# Stepwise substitutions in a minibinder against Angel homolog 2

The target was Angel homolog 2 from Percomorphaceae, possibly a single domain of the protein.

Target sequence: MSYNILSQELLQDNAYLYRHCDPGILPWNHRLPNLLAEIKQHDADILCLQEVQEDHYENQIKPALLTLGYQCEYKKRTGSKPDGCAIVFKSSRLSLLSSNPIEFLCPGDTLLDRDNVGLVLLLQPHDAASSSGRPTSICVANTHLLYNPRRGDIKLAQLAILLAEISRFSRPPNGSSSPVVLCGDFNSTPLSPLYRFLTTGRLNYSGLKIGSVSGQENSPRGQRLLPSPIWSHSLGIDHQCQYRNEPAAAASKEGASSEPSTPDPETKAEFKRLRIEHNLNLRSTYQHLLPPNGRPEITTHHSRTALTVDYIMYTPDTVTYPNGRGLHLLGRLSLVGQAELEEVNGLPNHHHSSDHLPLLARFRLCR

Starting binder: MEELKFSTGLTVRLKREDGIVELEAIINGELVRRSKKLSSSSSSSSSNEPLFRLPVIDDSGEIQIFEIFN

Predicted complex (target, then binder):
């Protein structure tokens, strides 16, 4: 399950977006019981939450989730930002192998100056142990990328960090690859260059403007082109969204130098091709179109927008890694279109206490 | 027979025999039975269309649709 629950502080700071709502449904004391009832009703084994306010998390949400049998991992946004990302899971069904919080803020980097975060867990299902004694894990990641429609450069750099961290934890150099479940609010639409990069593993950004990356606007405002390279060489992430392999450096001094080394000739040639890649092989759980007419699915709705920006991406079972396992999609909770949301006066409403809808999928872990 | 649990109070049972998928579920206290003949191109992992669409009324009276794949 993936759910952007709308933090109360962001609701209050952006109250003009919710003028269509009955004011009686906007207070946190109304919203929280409805959010918890949805979570309890769906009873997901793994839940990824976005816009989780830290005080609400510690005092109300985490205690309630513990009562429902969840183990909880949380990462607050950097600086004074009050909300963050959580991944919670049924401790009766899964064990935590590692918890890896990610800060996209890089001190001294002029591009990566925003407070967005991600969270990557390795989880071991209790029933997934093979008779050969080879343990199987699932790599679960959650994020909430930058909102600003005009800063697709920052979004792609944040995504590159996230994909590099997922690759590092899901693909150990001497172990079996883990299937990935990537959830979040990507602030990018299904026809966007960013979404195409996620689902195809490649993006040619020649002639791509920074305001056109996310597909959030019909008339994009970012008029400058994406720079080449998009992110600094000092970030240590290559054009394939992987950390550069330095075996002596891997055992040593993280942050010993942020000073960029001169790229090798192959790396320079690839940056000159204006191309980025990843090899995680991600499929969307949702097709973004509703039957019978192929109407757009909507994951977020308020007075100014009705878009798909929330996803559950996964490693499909059709992917042959030498020692990897995939996931088979068994079912999902259907989304709705703009017409259905307008009939109930948009989001939030009396039934849904967020301006996003929950995403729910069920998978089988394949051999 | 395969048993799937999607939400509290929604359990779906699937039986596959002779290219036919039979569904049995309890939805809002009522027994629902459906069947679908599989196409000759059916794949365990690559189907883009659900076999079944199950409307369920939740505790607040809203209709939720669950999509079931092969």
């Amino acid at each position: 399950m993936s759910y952007n629950i709308l933090s109360q502080e962001l609701l209050q700071d952006n109250a003009y977006l919710y003028r269509h709502c009955d004011p009686g449904i906007l207070p946190w004391n109304h919203r929280l019981p409805n959010l918890l009832a949805e979570i309890k009703q769906h009873d997901a084994d793994i839940l990824c939450l976005q816009e989780v306010q830290e005080d609400h998390y510690e005092n109300q949400i985490k205690p309630a989730l513990l009562t429902l049998g969840y183990q909880c991992e949380y990462k607050k946004r950097t600086g004074s930002k009050p909300d963050g990302c959580a991944i919670v899971f049924k401790s009766s069904r899964l064990s935590l192998l590692s918890s890896n919080p990610i800060e996209f803020l890089c001190p001294g980097d002029t591009l990566l100056d925003r407070d967005n975060v991600g969270l990557v867990l390795l989880l071991q299902p209790h029933d997934a142990a093979s008779s050969s004694g080879r343990p199987t894990s699932i790599c679960v990641a959650n994020t909430h990328l930058l909102y600003n429609p005009r800063r697709g450069d920052i979004k792609l750099a944040q995504l590159a960090i996230l994909l590099a961290e997922i690759s590092r934890f899901s693909r150990p150099p001497n172990g079996s690859s883990s299937p990935v479940v990537l959830c979040g609010d990507f602030n990018s639409t299904p026809l966007s260059p960013l979404y195409r990069f996620l689902t195809t593993g490649r993006l040619n950004y020649s002639g791509l403007k920074i305001g056109s990356v996310s597909g959030q606007e019909n008339s994009p405002r970012g008029q400058r082109l994406l720079p080449s390279p998009i992110w600094s060489h000092s970030l240590g992430i290559d054009h394939q969204c992987q950390y550069r392999n330095e075996p002596a450096a891997a055992a040593s001094k993280e942050g010993a130098s942020s000073e960029p080394s001169t790229p090798d000739p192959e790396t320079k040639a690839e940056f000159k091709r204006l191309r980025i890649e990843h090899n995680l092989n991600l499929r969307s759980t949702y097709q973004h179109l509703l039957p019978p007419n192929g109407r757009p699915e909507i994951t977020t709705h308020h007075s100014r927008t009705a878009l798909t920006v929330d996803y559950i991406m996964y490693t499909p079972d059709t992917v042959t890694y030498p020692n990897g396992r995939g996931l088979h999609l068994l079912g999902r909770l259907s989304l709705v279109g703009q017409a259905e949301l307008e009939e109930v006066n948009g989001l939030p409403n009396h039934h849904h206490s967020s301006d996003h809808l929950p995403l729910l999928a069920r998978f089988r872990l394949c051999r | 027979m395969e048993e799937l649990k999607f939400s509290t109070g929604l359990t779906v049972r699937l039986k596959r025999e002779d290219g036919i998928v039979e569904l049995e579920a309890i939805i809002n206290g009522e027994l629902v039975r459906r069947s679908k003949k599989l196409s000759s191109s059916s794949s365990s992992s690559s189907s883009n269309e659900p076999l079944f669409r199950l409307p369920v009324i939740d505790d607040s009276g809203e209709i939720q649709i669950f999509e079931i794949f092969n």

All structures and binding outcomes here were predicted by computation, and none was measured.

## 1. E62A/I65L/F69Y

With E62A/I65L/F69Y on the binder, predicted affinity decreased relative to the starting design. Ala62 gave up most of the glutamate's packing against target His351. Leu65 kept the backbone pairing with target Ser334, and Tyr69 added a hydrogen bond to target Arg332. Elsewhere, the binder lost contacts with target Gln41, Gln287 and Pro291. These losses may have outweighed the new bonds, but no single substitution could be blamed.

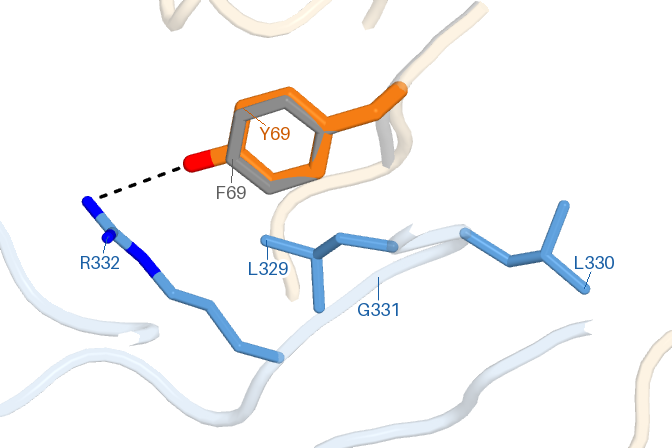
F69Y beside target Leu329, Leu330, Gly331 and Arg332, with the old side chain gray, the new one orange and target residues blue. Throughout, dashed lines are the polar contacts of just the one model drawn; only those that persist from model to model count as bonds in the text.

## 2. S46V/E67Q/I68N

Predicted affinity for S46V/E67Q/I68N was severely compromised, and the mutant could not be placed reliably on the target. Binder Ser46 and Ile68 had made little or no contact, whereas binder Glu67 had paired its backbone with target Arg332 and formed a salt bridge to it. Glutamine lacks the charge for that bridge, making E67Q a plausible but unproven cause.

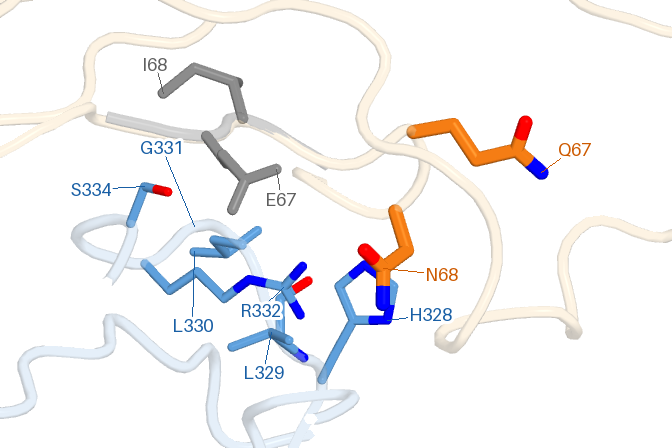
E67Q and I68N laid onto the earlier design's pose, near target Leu330, Gly331, Arg332 and Ser334.

## 3. G9N/S46D/N48Y

Modelling placed G9N/S46D/N48Y above the running best. Binder Asp46 formed a salt bridge with target Arg283, where serine had made no lasting contact. Binder Tyr48 kept the asparagine's contacts with target Gln287, while also packing against Arg283 and hydrogen-bonding to the Ser284 backbone. Binder Asn9 only grazed target Gln41. An acid and an aromatic ring are both good partners for arginine, so they probably drove the gain. All three substitutions were carried forward.

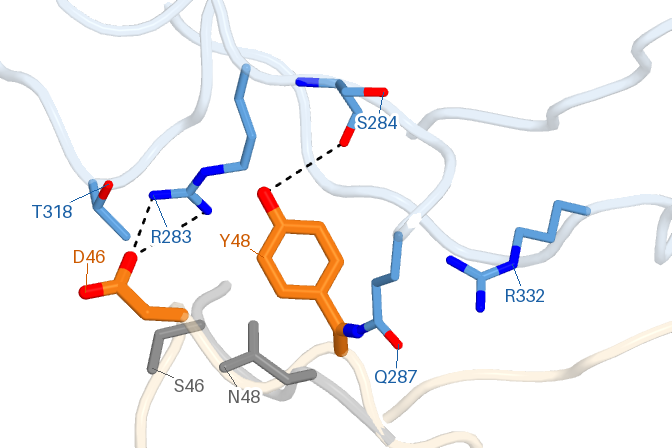
N48Y and S46D with target Arg283, Ser284, Gln287 and Thr318.

## 4. T8P/Y48D/I68F

Carrying T8P/Y48D/I68F, the binder was expected to bind less readily. Binder Pro8 lost the backbone hydrogen bond to target Gln41, consistent with proline having no amide hydrogen to donate. Binder Asp48 still packed against target Gln287 but lost the tyrosine's other contacts, including those with Arg283 and Ser284. Binder Phe68 remained as peripheral as the isoleucine. Either of the first two substitutions could account for the decline.

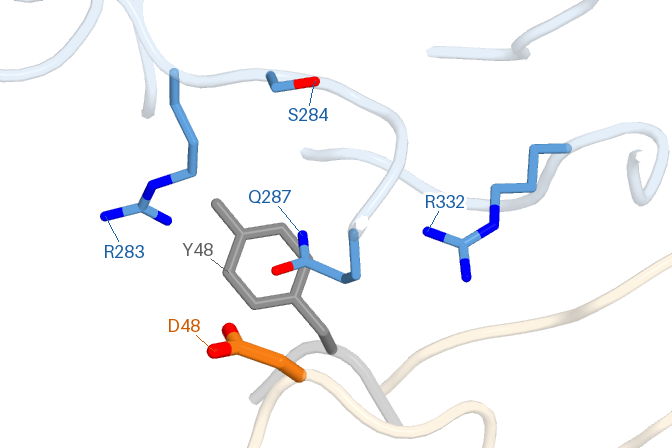
Y48D near target Arg283, Ser284 and Gln287.

## 5. S7D/T8N/S39T

For S7D/T8N/S39T, the computed verdict was favorable. Binder Ser7 had simply rested against target Gln41, but Asp7 hydrogen-bonded to both Gln41 and His42. Binder Asn8 preserved the backbone bond to target Gln41 and added a hydrogen bond to the Lys40 backbone. Binder position 39 stayed out of contact. Short polar side chains seemed well suited to this stretch of target helix, and the mutant became the running best.

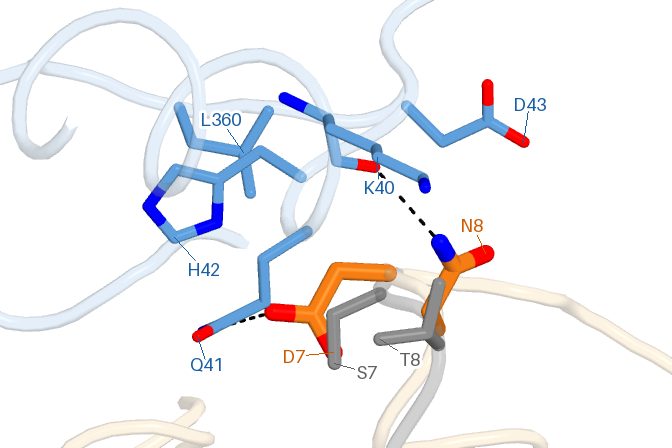
T8N and S7D beside target Lys40, Gln41 and His42.

## 6. L4I

Given L4I, predicted binding stayed about level. Binder Ile4 packed against target Leu330, as the leucine had, and also reached Arg362. Nearby, a hydrogen bond to target Gln41 was lost from binder Asp7 and gained by binder Asn9. Either aliphatic side chain apparently sufficed, and Leu4 was retained.

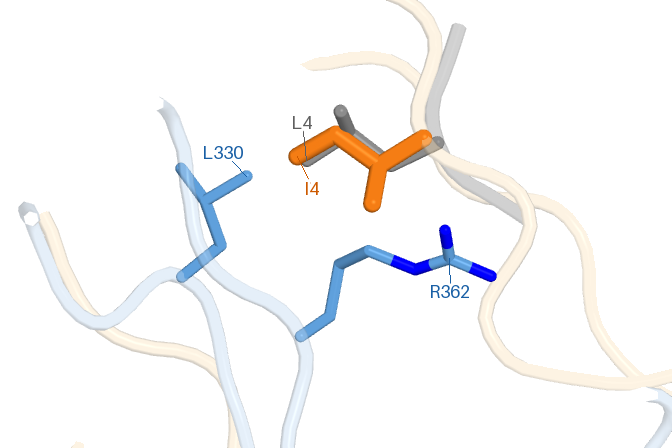
L4I with target Leu330 and Arg362.

## 7. F6N

With F6N, predicted affinity fell far below the running best. Binder Phe6 had lain against target Leu330, Gly331 and Arg362, whereas asparagine made no stable contact. The neighboring binder residues Asp7 and Asn8 also lost contacts with target Gln41 and His42. This single substitution suggested that the large hydrophobic ring anchored the binder's first strand, helping to hold the adjacent polar groups in place.

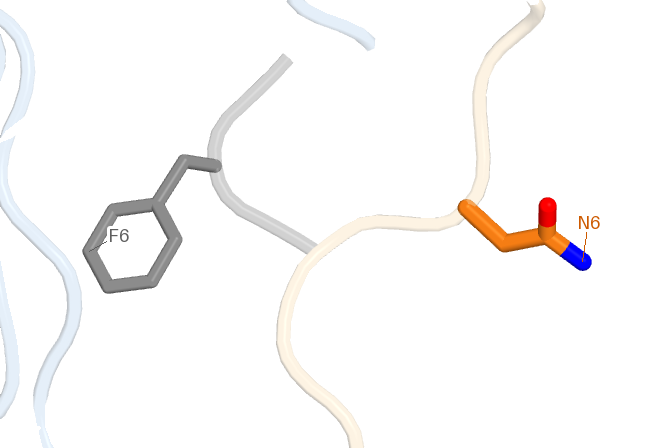
F6N, with the old binder laid onto the new pose and no target residue close enough to be drawn.

## 8. D7I

Computed affinity for D7I was compromised. Binder Ile7 packed against target Gln41 and His42, but its hydrocarbon side chain could not replace the aspartate's hydrogen bonds. The binder also lost the Lys5 salt bridge to target Asp43, the Asn8 bond to target Lys40 and the Phe6 packing on target Leu330. Position 7 evidently needed polar bonding more than bulk.

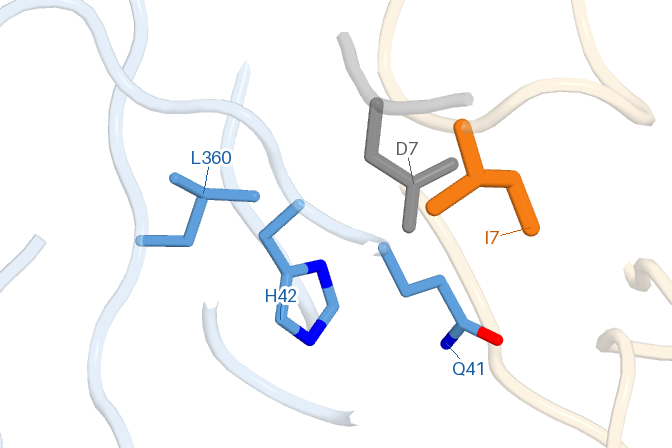
D7I next to target Gln41 and His42.

## 9. E2T/K5A/D59E

The prediction put E2T/K5A/D59E below the running best. Binder Thr2 lost the salt bridge to target Arg364, and binder Ala5 lost the one to target Asp43, though its backbone still bonded to target Arg362. Binder Glu59 reproduced the aspartate's contacts with target Gln41. Removing both charge pairs from the first strand was the likeliest cause, although their separate contributions were unresolved.

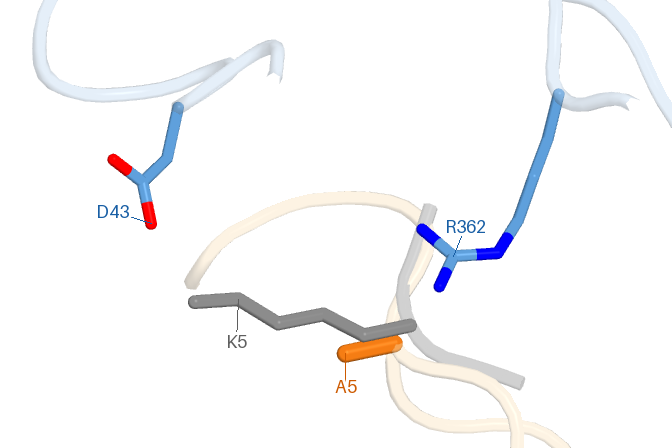
K5A with target Asp43 and Arg362.

## 10. D7S/Y48N/F66K

Bearing D7S/Y48N/F66K, the binder was predicted to bind much less readily. Two substitutions restored starting residues: binder Ser7 made only faint contact with target Gln41 and His42, and binder Asn48 no longer packed against target Arg283. Binder Lys66 still lay against target Leu333, but placed a charge where an aromatic ring had been. Weakening several patches together may explain the large drop.

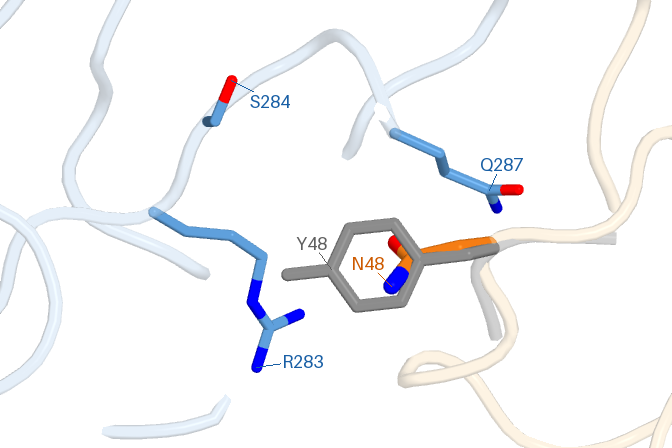
Y48N near target Arg283, Ser284 and Gln287.

## 11. D58N

For D58N, the modelled verdict was favorable. Binder residue 58 only brushed target Gln41 before and after, so its own contacts did not explain the gain. Further along the binder, Ser60 recovered a hydrogen bond to target His351, and Glu62 began packing against target His352. Removing the charge may have let the intervening loop settle differently. This mutant became the running best.

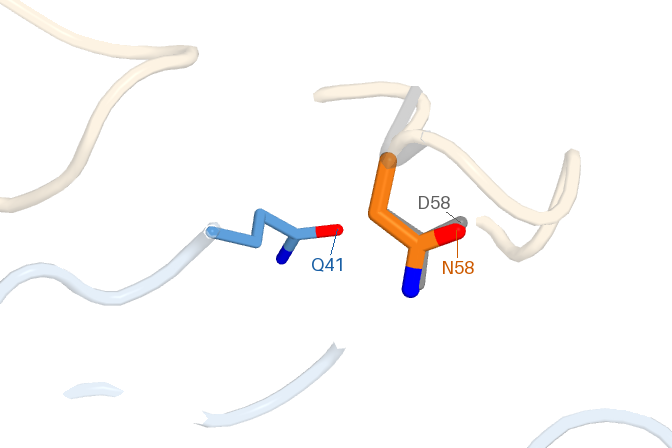
D58N beside target Gln41.

## 12. Q64V

Given Q64V, expected binding held roughly steady. Binder Val64 packed against target Leu333 just as the glutamine had, and no other contacts changed. That packing apparently did not require an amide group. Gln64 was retained.

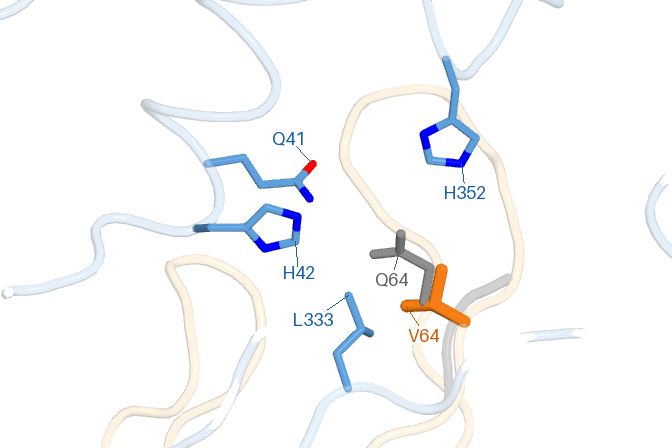
Q64V with target Gln41, His42, Leu333 and His352.

## 13. D7L/Q64E/E67K

With D7L/Q64E/E67K, predicted affinity decreased sharply, and no dependable bound arrangement emerged. Binder Leu7 lacked the polar group that had bonded to target Gln41 and His42. Binder Glu64 introduced a charge where glutamine had met target Leu333, and binder Lys67 reversed the charge that had paired with target Arg332. Repulsion from that arginine was a reasonable suspect, but any of the three could have contributed.

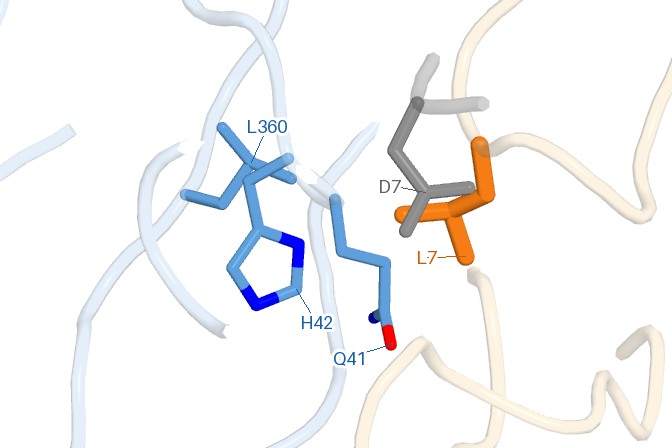
D7L laid onto the earlier design's pose, near target Gln41 and His42.

## 14. N9W/R16A/D46E

Modelled affinity for N9W/R16A/D46E was reduced. Binder Trp9 gained packing against target Gln41, and binder Ala16 removed a positive charge from beside target Arg364, both seemingly helpful changes. However, binder Glu46 lost the aspartate's salt bridge to target Arg283 and its packing against Thr318. Since glutamate kept the charge, side-chain length may have mattered here, though D46E was not tested alone.

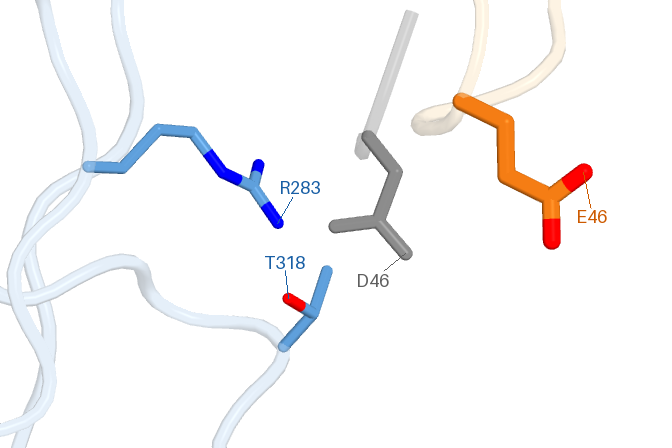
D46E with target Arg283 and Thr318.

## 15. F66Y

Computation placed F66Y below the running best. Binder Tyr66 still packed against target Leu333, but three other binder contacts disappeared: Phe6 with target Leu330, Asp7's hydrogen bond with target His42, and Asp59's backbone bond with target Gln41. Accommodating a hydroxyl at the tip of the rigid ring may have disturbed the surrounding interface.

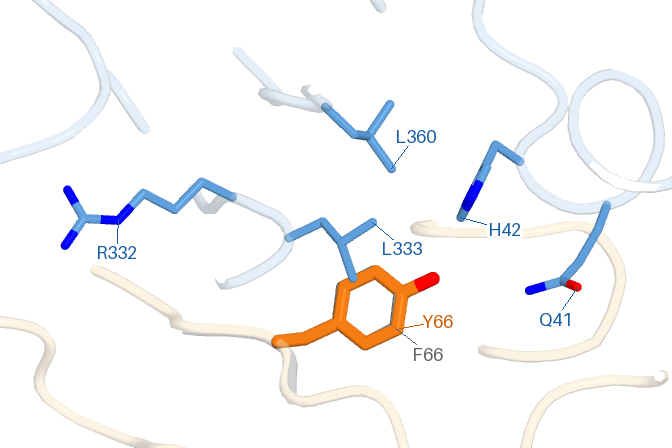
F66Y among target Gln41, His42, Arg332, Leu333 and Leu360.

## 16. N8K/Q64R/F66R

Carrying N8K/Q64R/F66R, the binder was expected to bind about as before. Binder Lys8 lost the bond to target Lys40 but kept the backbone bond to Gln41. Binder Arg64 added packing against target Val336 and a hydrogen bond to the Ser334 backbone, while binder Arg66 maintained contact with target Leu333. Binder Phe6 shifted from target Leu330 and Arg362 toward Arg332, Leu333 and Leu360. Gains and losses apparently balanced, and the mutant was not carried forward.

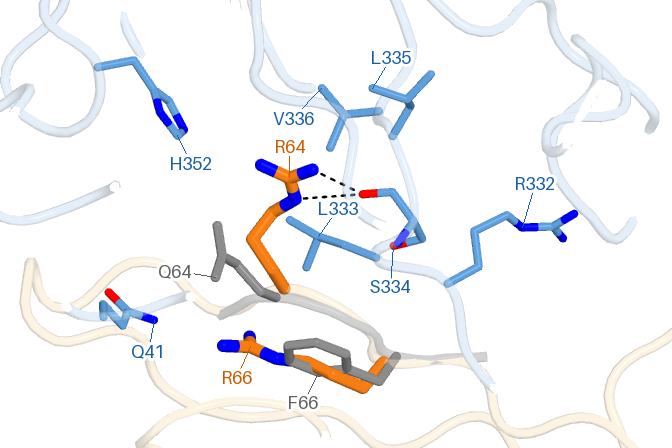
Q64R and F66R near target Arg332, Leu333, Ser334 and Val336.

## The resulting design

The best design overall was mutant 11, which combined S7D/T8N/G9N/S39T/S46D/N48Y/D58N. It was predicted to bind far better than the starting binder, with a confidently modelled interface.

Final binder: MEELKFDNNLTVRLKREDGIVELEAIINGELVRRSKKLTSSSSSSDSYEPLFRLPVINDSGEIQIFEIFN

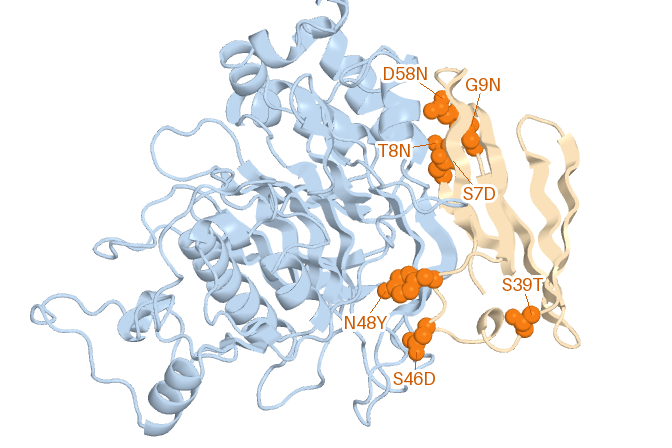
The final complex, with the target pale blue, the binder pale orange and side chains that differ from the start shown as orange spheres.

## What the predictions favored

The predictions favored a hydrophobic anchor flanked by polar contacts on the binder's first strand. Phe6 against target Leu330, Gly331 and Arg362 had the clearest support, followed by Asp7 hydrogen-bonding to target Gln41 and His42. Binder position 8 appeared to need a backbone free to bond with target Gln41.

Designs also fared best with complementary charges: binder Glu2, Lys5, Asp46 and Glu67 facing target Arg364, Asp43, Arg283 and Arg332, respectively. Binder Tyr48 added aromatic packing against target Arg283. This evidence came from combined substitutions and was therefore less certain.

The binder's last strand and tail, including Ile65, Glu67 and Phe69, paired their backbone with target Ser334, Arg332 and Leu330. Phenylalanine was preferred to tyrosine at binder position 66, although arginine was tolerated in one combination. Neutral asparagine was preferred to aspartate at 58, while positions 4 and 64 allowed some variation.

The changes to avoid in the binder were a small polar residue at 6, an aliphatic residue at 7 and, more tentatively, proline at 8, a longer acid at 46, loss of the ring at 48, and removal or reversal of the charge at 67.